A binder for this site on the putative succinyl-CoA:3-ketoacid coenzyme A transferase subunit A, from the Terrabacteria group, faced a surface of mixed chemistry. Aromatic rings and methionines lay among threonines, glutamates and exposed loop backbone. The problem was to cover the nonpolar parts while giving new partners to any polar groups stripped of their water.

Target sequence: MAKILSPEEAVKLISSDSSIMIGGFGNIGNPKKMIDLIADTELKNLTIIANDLGTPNVGLGRLVRNRQIKQAIGSYFTYNTEAAELYFEGKLNLKMMPQGTFAESIRAGGCGIGGFYTRVGVGSEVTEGWETKEINGRQYVFVEPIKADFAILRAKKADRLGNLVYERTARNFNPIMATAAKFTIVEVDEIVEPGTFSPEEIVTPFIYVDVIVPVGRGE

Starting design, a minibinder of 63 residues: MSERFKRILRLFYLQTHNPENREQALKLIEDFVKKIEKKGLDDPSDEVLIEFAREFNSVIDKN

All the structures and outcomes described here were computed, and none was measured.

The starting design met the target mainly through two helices. On helix 1, Arg4 and Arg7 formed salt bridges with target Glu85 and Glu89, while Leu11 nestled among target Phe77, Thr78, Ala84, Tyr87 and Met96. In the following loop, binder His17 reached the patch around target Pro98. Helix 3 ran along target Tyr76, Thr78, Tyr79 and Thr81.

## Variant 1: F12D

The replacement F12D, in binder helix 1, left predicted binding about the same. Phe12 had rested against target Thr78, and aspartate kept that contact while adding a hydrogen bond to it. Elsewhere, binder Gln15 lost contact with target Tyr76, and binder His17 with target Val126. The polar gain may have offset the lost packing. The starting design was retained.

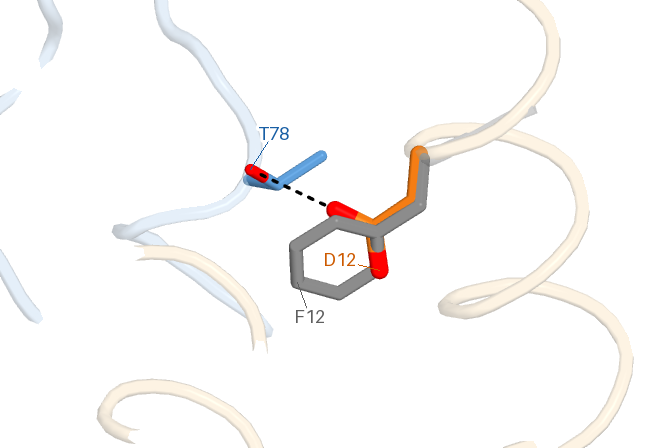
F12D beside target Thr78, with the old side chain in gray, the new one in orange and the target in blue. Dashes in these pictures mark polar contacts in a single prediction; some don't hold up in repeat predictions, and the text doesn't count them.

## Variant 2: R54V

Predicted binding was essentially unchanged by R54V in binder helix 3. Both arginine and valine only grazed target Tyr79, so even this large change in size and charge probably had little interface to act on. It was not kept.

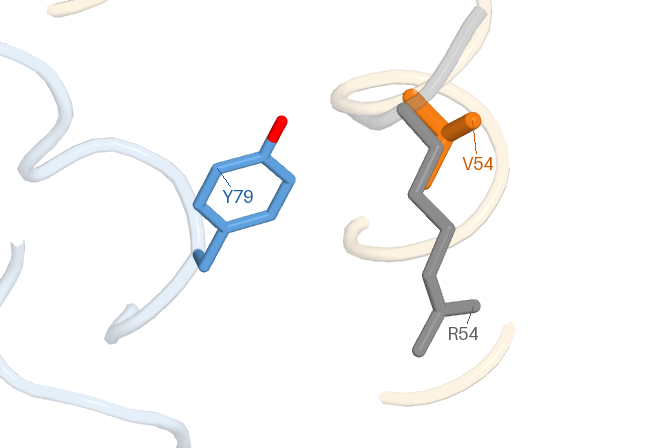
R54V near target Tyr79.

## Variant 3: I50A and D61V

Together, I50A and D61V in binder helix 3 were predicted to weaken binding. Ile50 had lain against target Thr55 and Tyr79, while Asp61 had touched target Tyr76 and hydrogen-bonded to it. The variant could not be placed reliably on the target. Alanine offers less nonpolar surface and a valine side chain cannot form hydrogen bonds, so either replacement or both could have been responsible. Both were dropped.

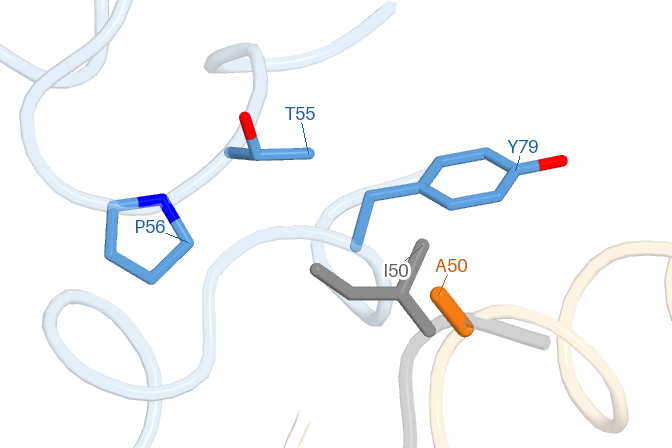
I50A with target Thr55, Pro56 and Tyr79.

## Variant 4: A53T

A53T, also in binder helix 3, was predicted to weaken binding. The methyl group of Ala53 had fitted against target Thr78 and Tyr79, and with threonine no dependable bound arrangement emerged. A side chain that branches so near the backbone may have been too bulky for this close approach, and threonine is also less suited to a helix. The starting design remained the best design so far.

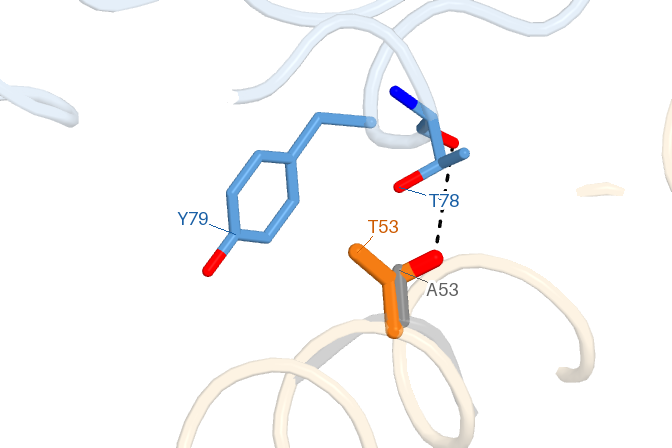
A53T with target Thr78 and Tyr79.

## Variant 5: H17F

In the binder loop after helix 1, H17F was predicted to strengthen binding. Histidine had contacted target Met96, Met97, Pro98 and Val126, and phenylalanine kept all of these but Met96. A ring without polar nitrogens probably suited this hydrophobic patch better, being easier to take out of water.

Contacts shifted nearby as well. Binder Arg10 gained a salt bridge with target Glu125, Leu14 reached target Val126, and Gln15 hydrogen-bonded to the backbone of target Ser75. Binder Leu11, Gln15 and Pro19 parted from target Tyr87, Tyr76 and Gly123, respectively. The benefit may therefore have extended beyond the ring itself. This variant became the best design so far.

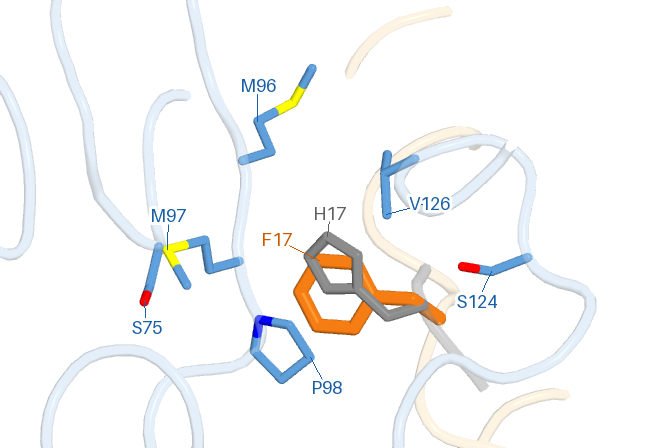
H17F among target Ser75, Met96, Met97, Pro98, Ser124 and Val126.

## Variant 6: R7K

Predicted binding strengthened with R7K in binder helix 1. Like arginine, lysine lay against target Phe88 and formed a salt bridge with target Glu89. Both offer a hydrocarbon stem for the ring and a positive tip for the carboxylate, and the contacts did not explain the preference. Lys7 was carried forward alongside Phe17.

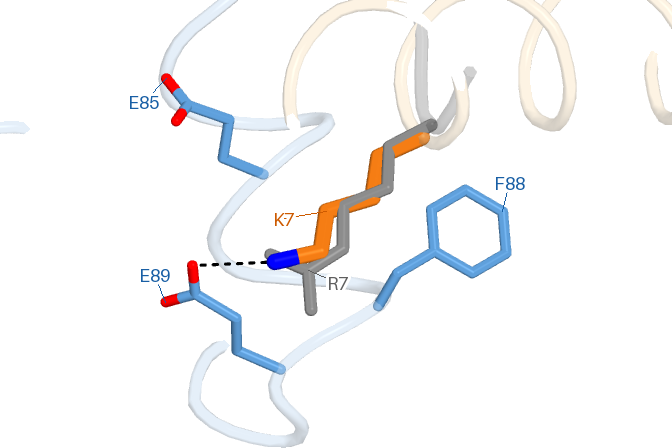
R7K with target Glu85, Phe88 and Glu89.

## Variant 7: R22N and P44A

The paired binder loop replacements R22N and P44A were predicted to strengthen binding. Arg22 had only brushed target Val122 and Ser124, whereas Asn22 made no lasting contact with the target. Neither did proline or alanine at position 44. Binder Gln15, however, gained a hydrogen bond to the backbone of target Thr78, which suggested an indirect effect on how helix 1 was seated. This comparison could not divide the credit, and both replacements entered the best design so far.

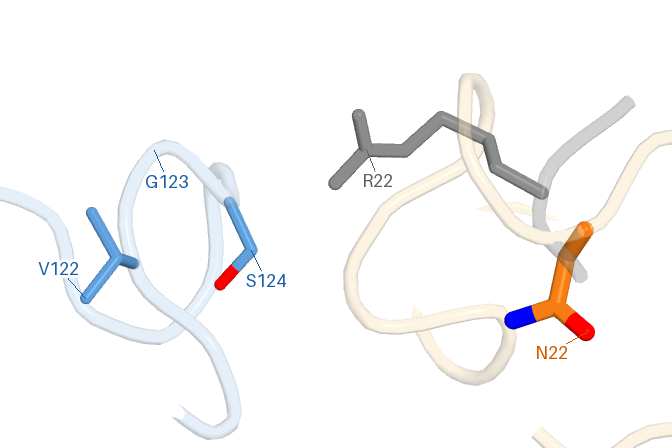
R22N near target Val122, Gly123 and Ser124.

## Variant 8: F5A

F5A in binder helix 1 was predicted to weaken binding. Neither side chain engaged the target consistently, yet the interface rearranged. Binder Leu11 exchanged target Thr78 for Tyr87 and Phe88, Arg4 gained a hydrogen bond to target Thr81, and Asn57 lost its packing against target Tyr79. The large ring may have supported the binder's own fold, keeping its helices aligned. Phe5 was retained.

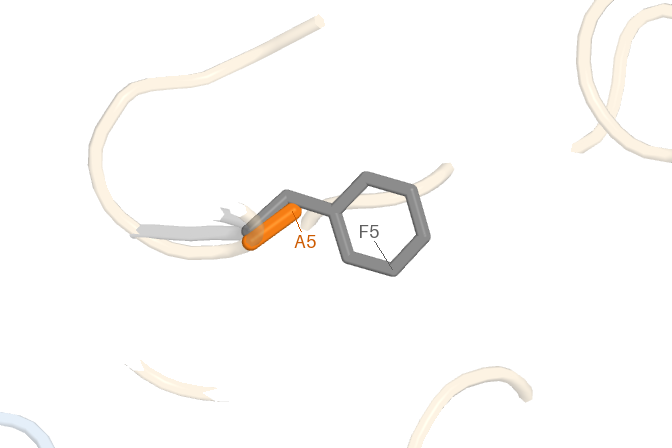
F5A, with no target residue near enough to be drawn.

## Variant 9: Q24L

In binder helix 2, Q24L weakened predicted binding and was discarded. Position 24 had no persistent target contact before or after. Binder Pro19 gained contact with target Gly123, while binder Asn57 again ceased to pack against target Tyr79. These small, remote changes offered no clear explanation.

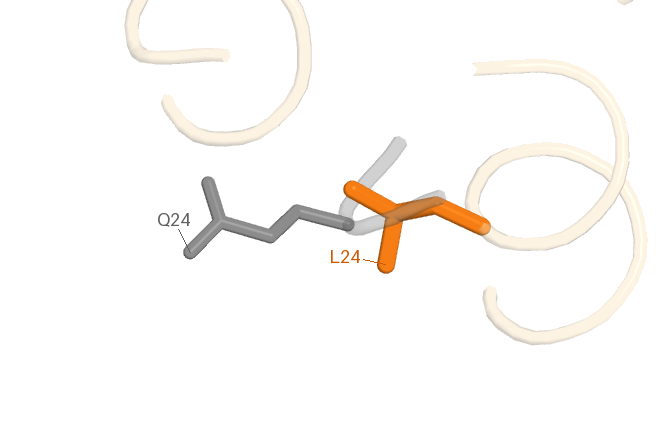
Q24L, with no target residue within drawing range.

## Variant 10: L14W

L14W in binder helix 1 was predicted to weaken binding greatly. Leu14 had been surrounded by target Phe88, Met96, Glu125 and Val126, and the tryptophan variant yielded no trustworthy model of the complex. The rigid indole probably exceeded the space that leucine filled: extra hydrophobic surface helps only where it fits. Leu14 stayed.

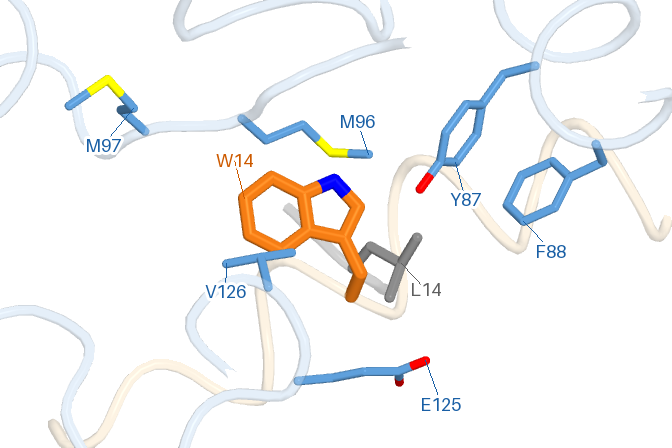
L14W superimposed on the earlier design's pose, with target Tyr87, Phe88, Met96, Met97, Glu125 and Val126.

## Variant 11: N22R

Restoring the binder's original loop residue through N22R sharply weakened predicted binding. Neither residue held a stable contact with the target. Binder Gln15, however, lost its hydrogen bonds to the backbone of target Phe77 and Thr78, along with its packing against Thr78. New contacts evidently did not compensate: binder Arg4 hydrogen-bonded to target Thr81, Leu11 touched target Phe88, and the Phe17 backbone bonded to that of target Gly121.

Because Ala44 remained in place, this variant isolated position 22 and showed that asparagine was favored there, perhaps through a loop shape that helped to position Gln15. Asn22 was kept.

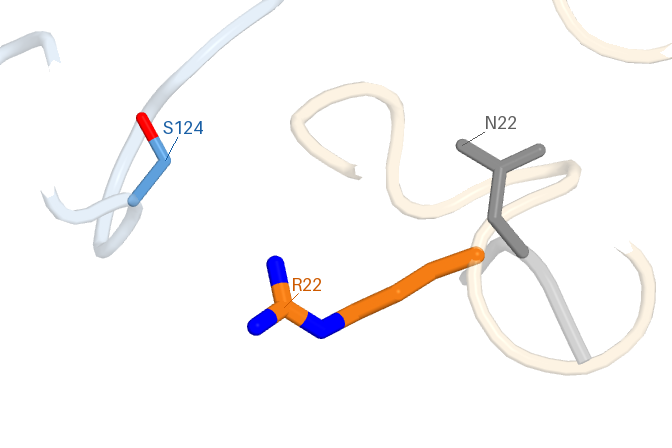
N22R near target Ser124.

## Variant 12: K7M

A large weakening of binding was predicted for K7M in binder helix 1. Methionine preserved the contact with target Phe88 but could not form the salt bridge with target Glu89. Added packing of binder Gln15 against target Phe77, and Pro19 against target Gly123, did not make up for it. Since methionine resembles lysine in shape, the missing positive charge was the likeliest cause. The best design so far kept Lys7.

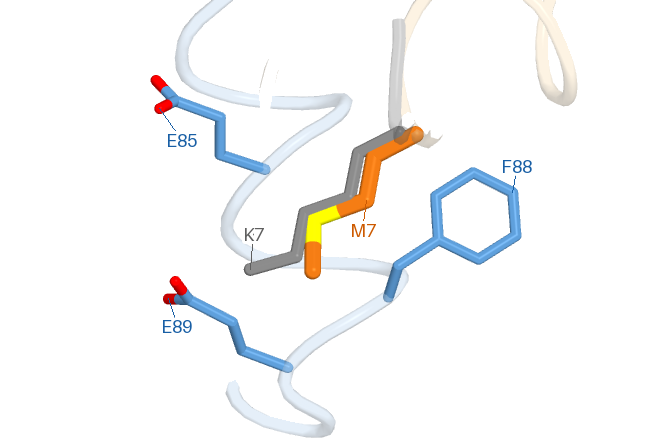
K7M with target Glu85, Phe88 and Glu89.

## Variant 13: I8T

With I8T in binder helix 1, binding was predicted to weaken. Isoleucine had leaned on target Thr81, whereas the smaller, more polar threonine scarcely reached Thr81 and Ala84. Binder Arg4, Pro19 and Asp46 picked up contacts with target Thr81, Gly123 and Pro56, respectively, and Asn57 lost packing against target Tyr79. Isoleucine and threonine are both branched, so the difference probably lay in nonpolar reach. The replacement was rejected.

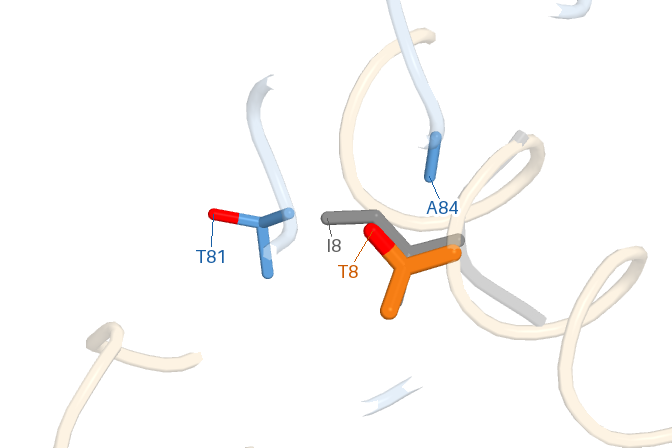
I8T with target Thr81 and Ala84.

## Variant 14: L11H

L11H in binder helix 1 was predicted to weaken binding severely. Leucine had sat among target Phe77, Thr78, Ala84 and Met96. Histidine kept Phe77 and Ala84 and reached Phe88, but lost Thr78 and Met96. Among other shifts, binder Gln15 lost its hydrogen bonds to the backbone of target Ser75 and Thr78. A flat, polar ring seemed a poor match for this largely nonpolar pocket, and Leu11 was retained.

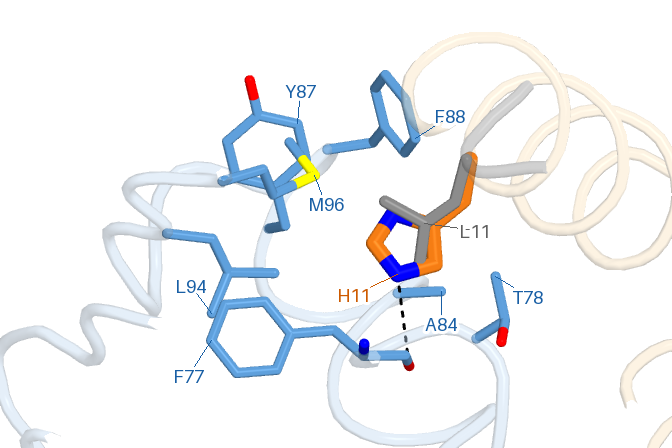
L11H among target Phe77, Thr78, Ala84, Tyr87, Phe88, Leu94 and Met96.

## Variant 15: L11R

At the same binder position, L11R greatly weakened predicted binding and was also discarded. Arginine touched target Thr78, Ala84 and Met96 but lost Phe77, and its charge was probably costly in these surroundings. Binder Gln15 lost its hydrogen bonds to the backbone of target Phe77 and Thr78, as well as its contact with Met96. Both replacements of Leu11 thus disturbed Gln15, one helical turn away, suggesting that a snug leucine helped to align the neighboring polar contacts.

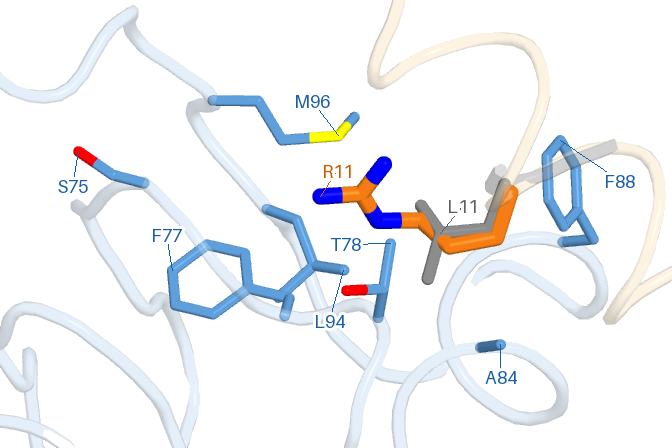
L11R among target Ser75, Phe77, Thr78, Ala84, Phe88, Leu94 and Met96.

## Variant 16: R54K

R54K in binder helix 3 made no appreciable difference to predicted binding. Lysine, like arginine, only skimmed target Tyr79, and binder Pro19 gained contact with target Gly123. As with valine earlier, the result fitted a position at the margin of the interface. Arg54 stayed.

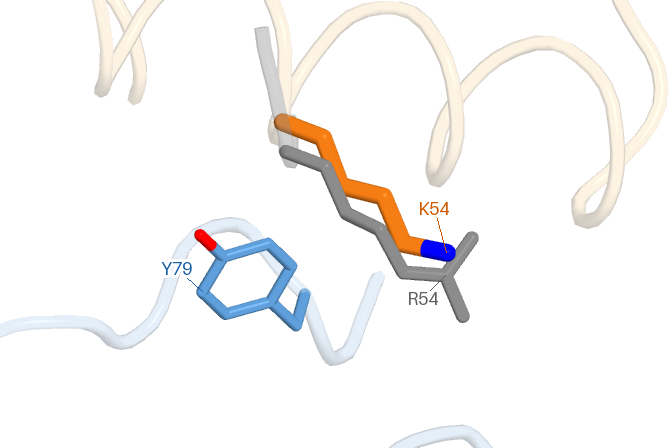
R54K near target Tyr79.

## The final design and its interface

The best design overall was variant 7, which carried R7K, H17F, R22N and P44A. It was predicted to bind far more strongly than the starting design, and its interface was modelled with confidence.

Final sequence: MSERFKKILRLFYLQTFNPENNEQALKLIEDFVKKIEKKGLDDASDEVLIEFAREFNSVIDKN

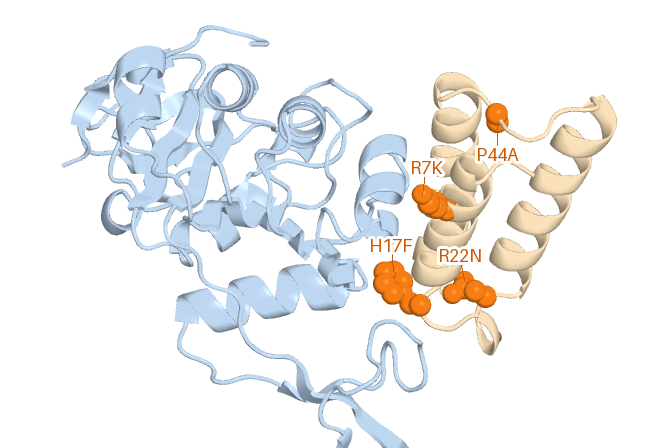
The whole final complex, with the target in pale blue, the binder in pale orange and side chains that differ from the start as orange spheres.

The predictions favored a binder whose helix 1 presented well-fitted aliphatic side chains: Ile8 against target Thr81, Leu11 in the pocket by target Phe77, and Leu14 between target Phe88, Met96 and Val126. In the next loop they preferred a nonpolar aromatic ring, Phe17, which in the final design covered target Met96, Met97, Pro98 and Val126.

Around this core, the favored design matched the target's polar groups. Binder Gln15 hydrogen-bonded to the backbone of target Ser75, Phe77 and Thr78, while binder Arg4, Lys7 and Arg10 paired with target Glu85, Glu89 and Glu125. Of these binder positions only 7 was varied, and there lysine did best. On helix 3, the predictions favored a small Ala53 against target Thr78 and Tyr79, and keeping nonpolar Ile50 and hydrogen-bonding Asp61, which were tested only together.

The predictions argued against polar or charged residues at binder position 11, added bulk at 14 or 53, threonine at 8 and loss of charge at 7. Away from the interface, they disfavored Ala5, Arg22 and Leu24, whereas positions 12 and 54 tolerated the replacements tried.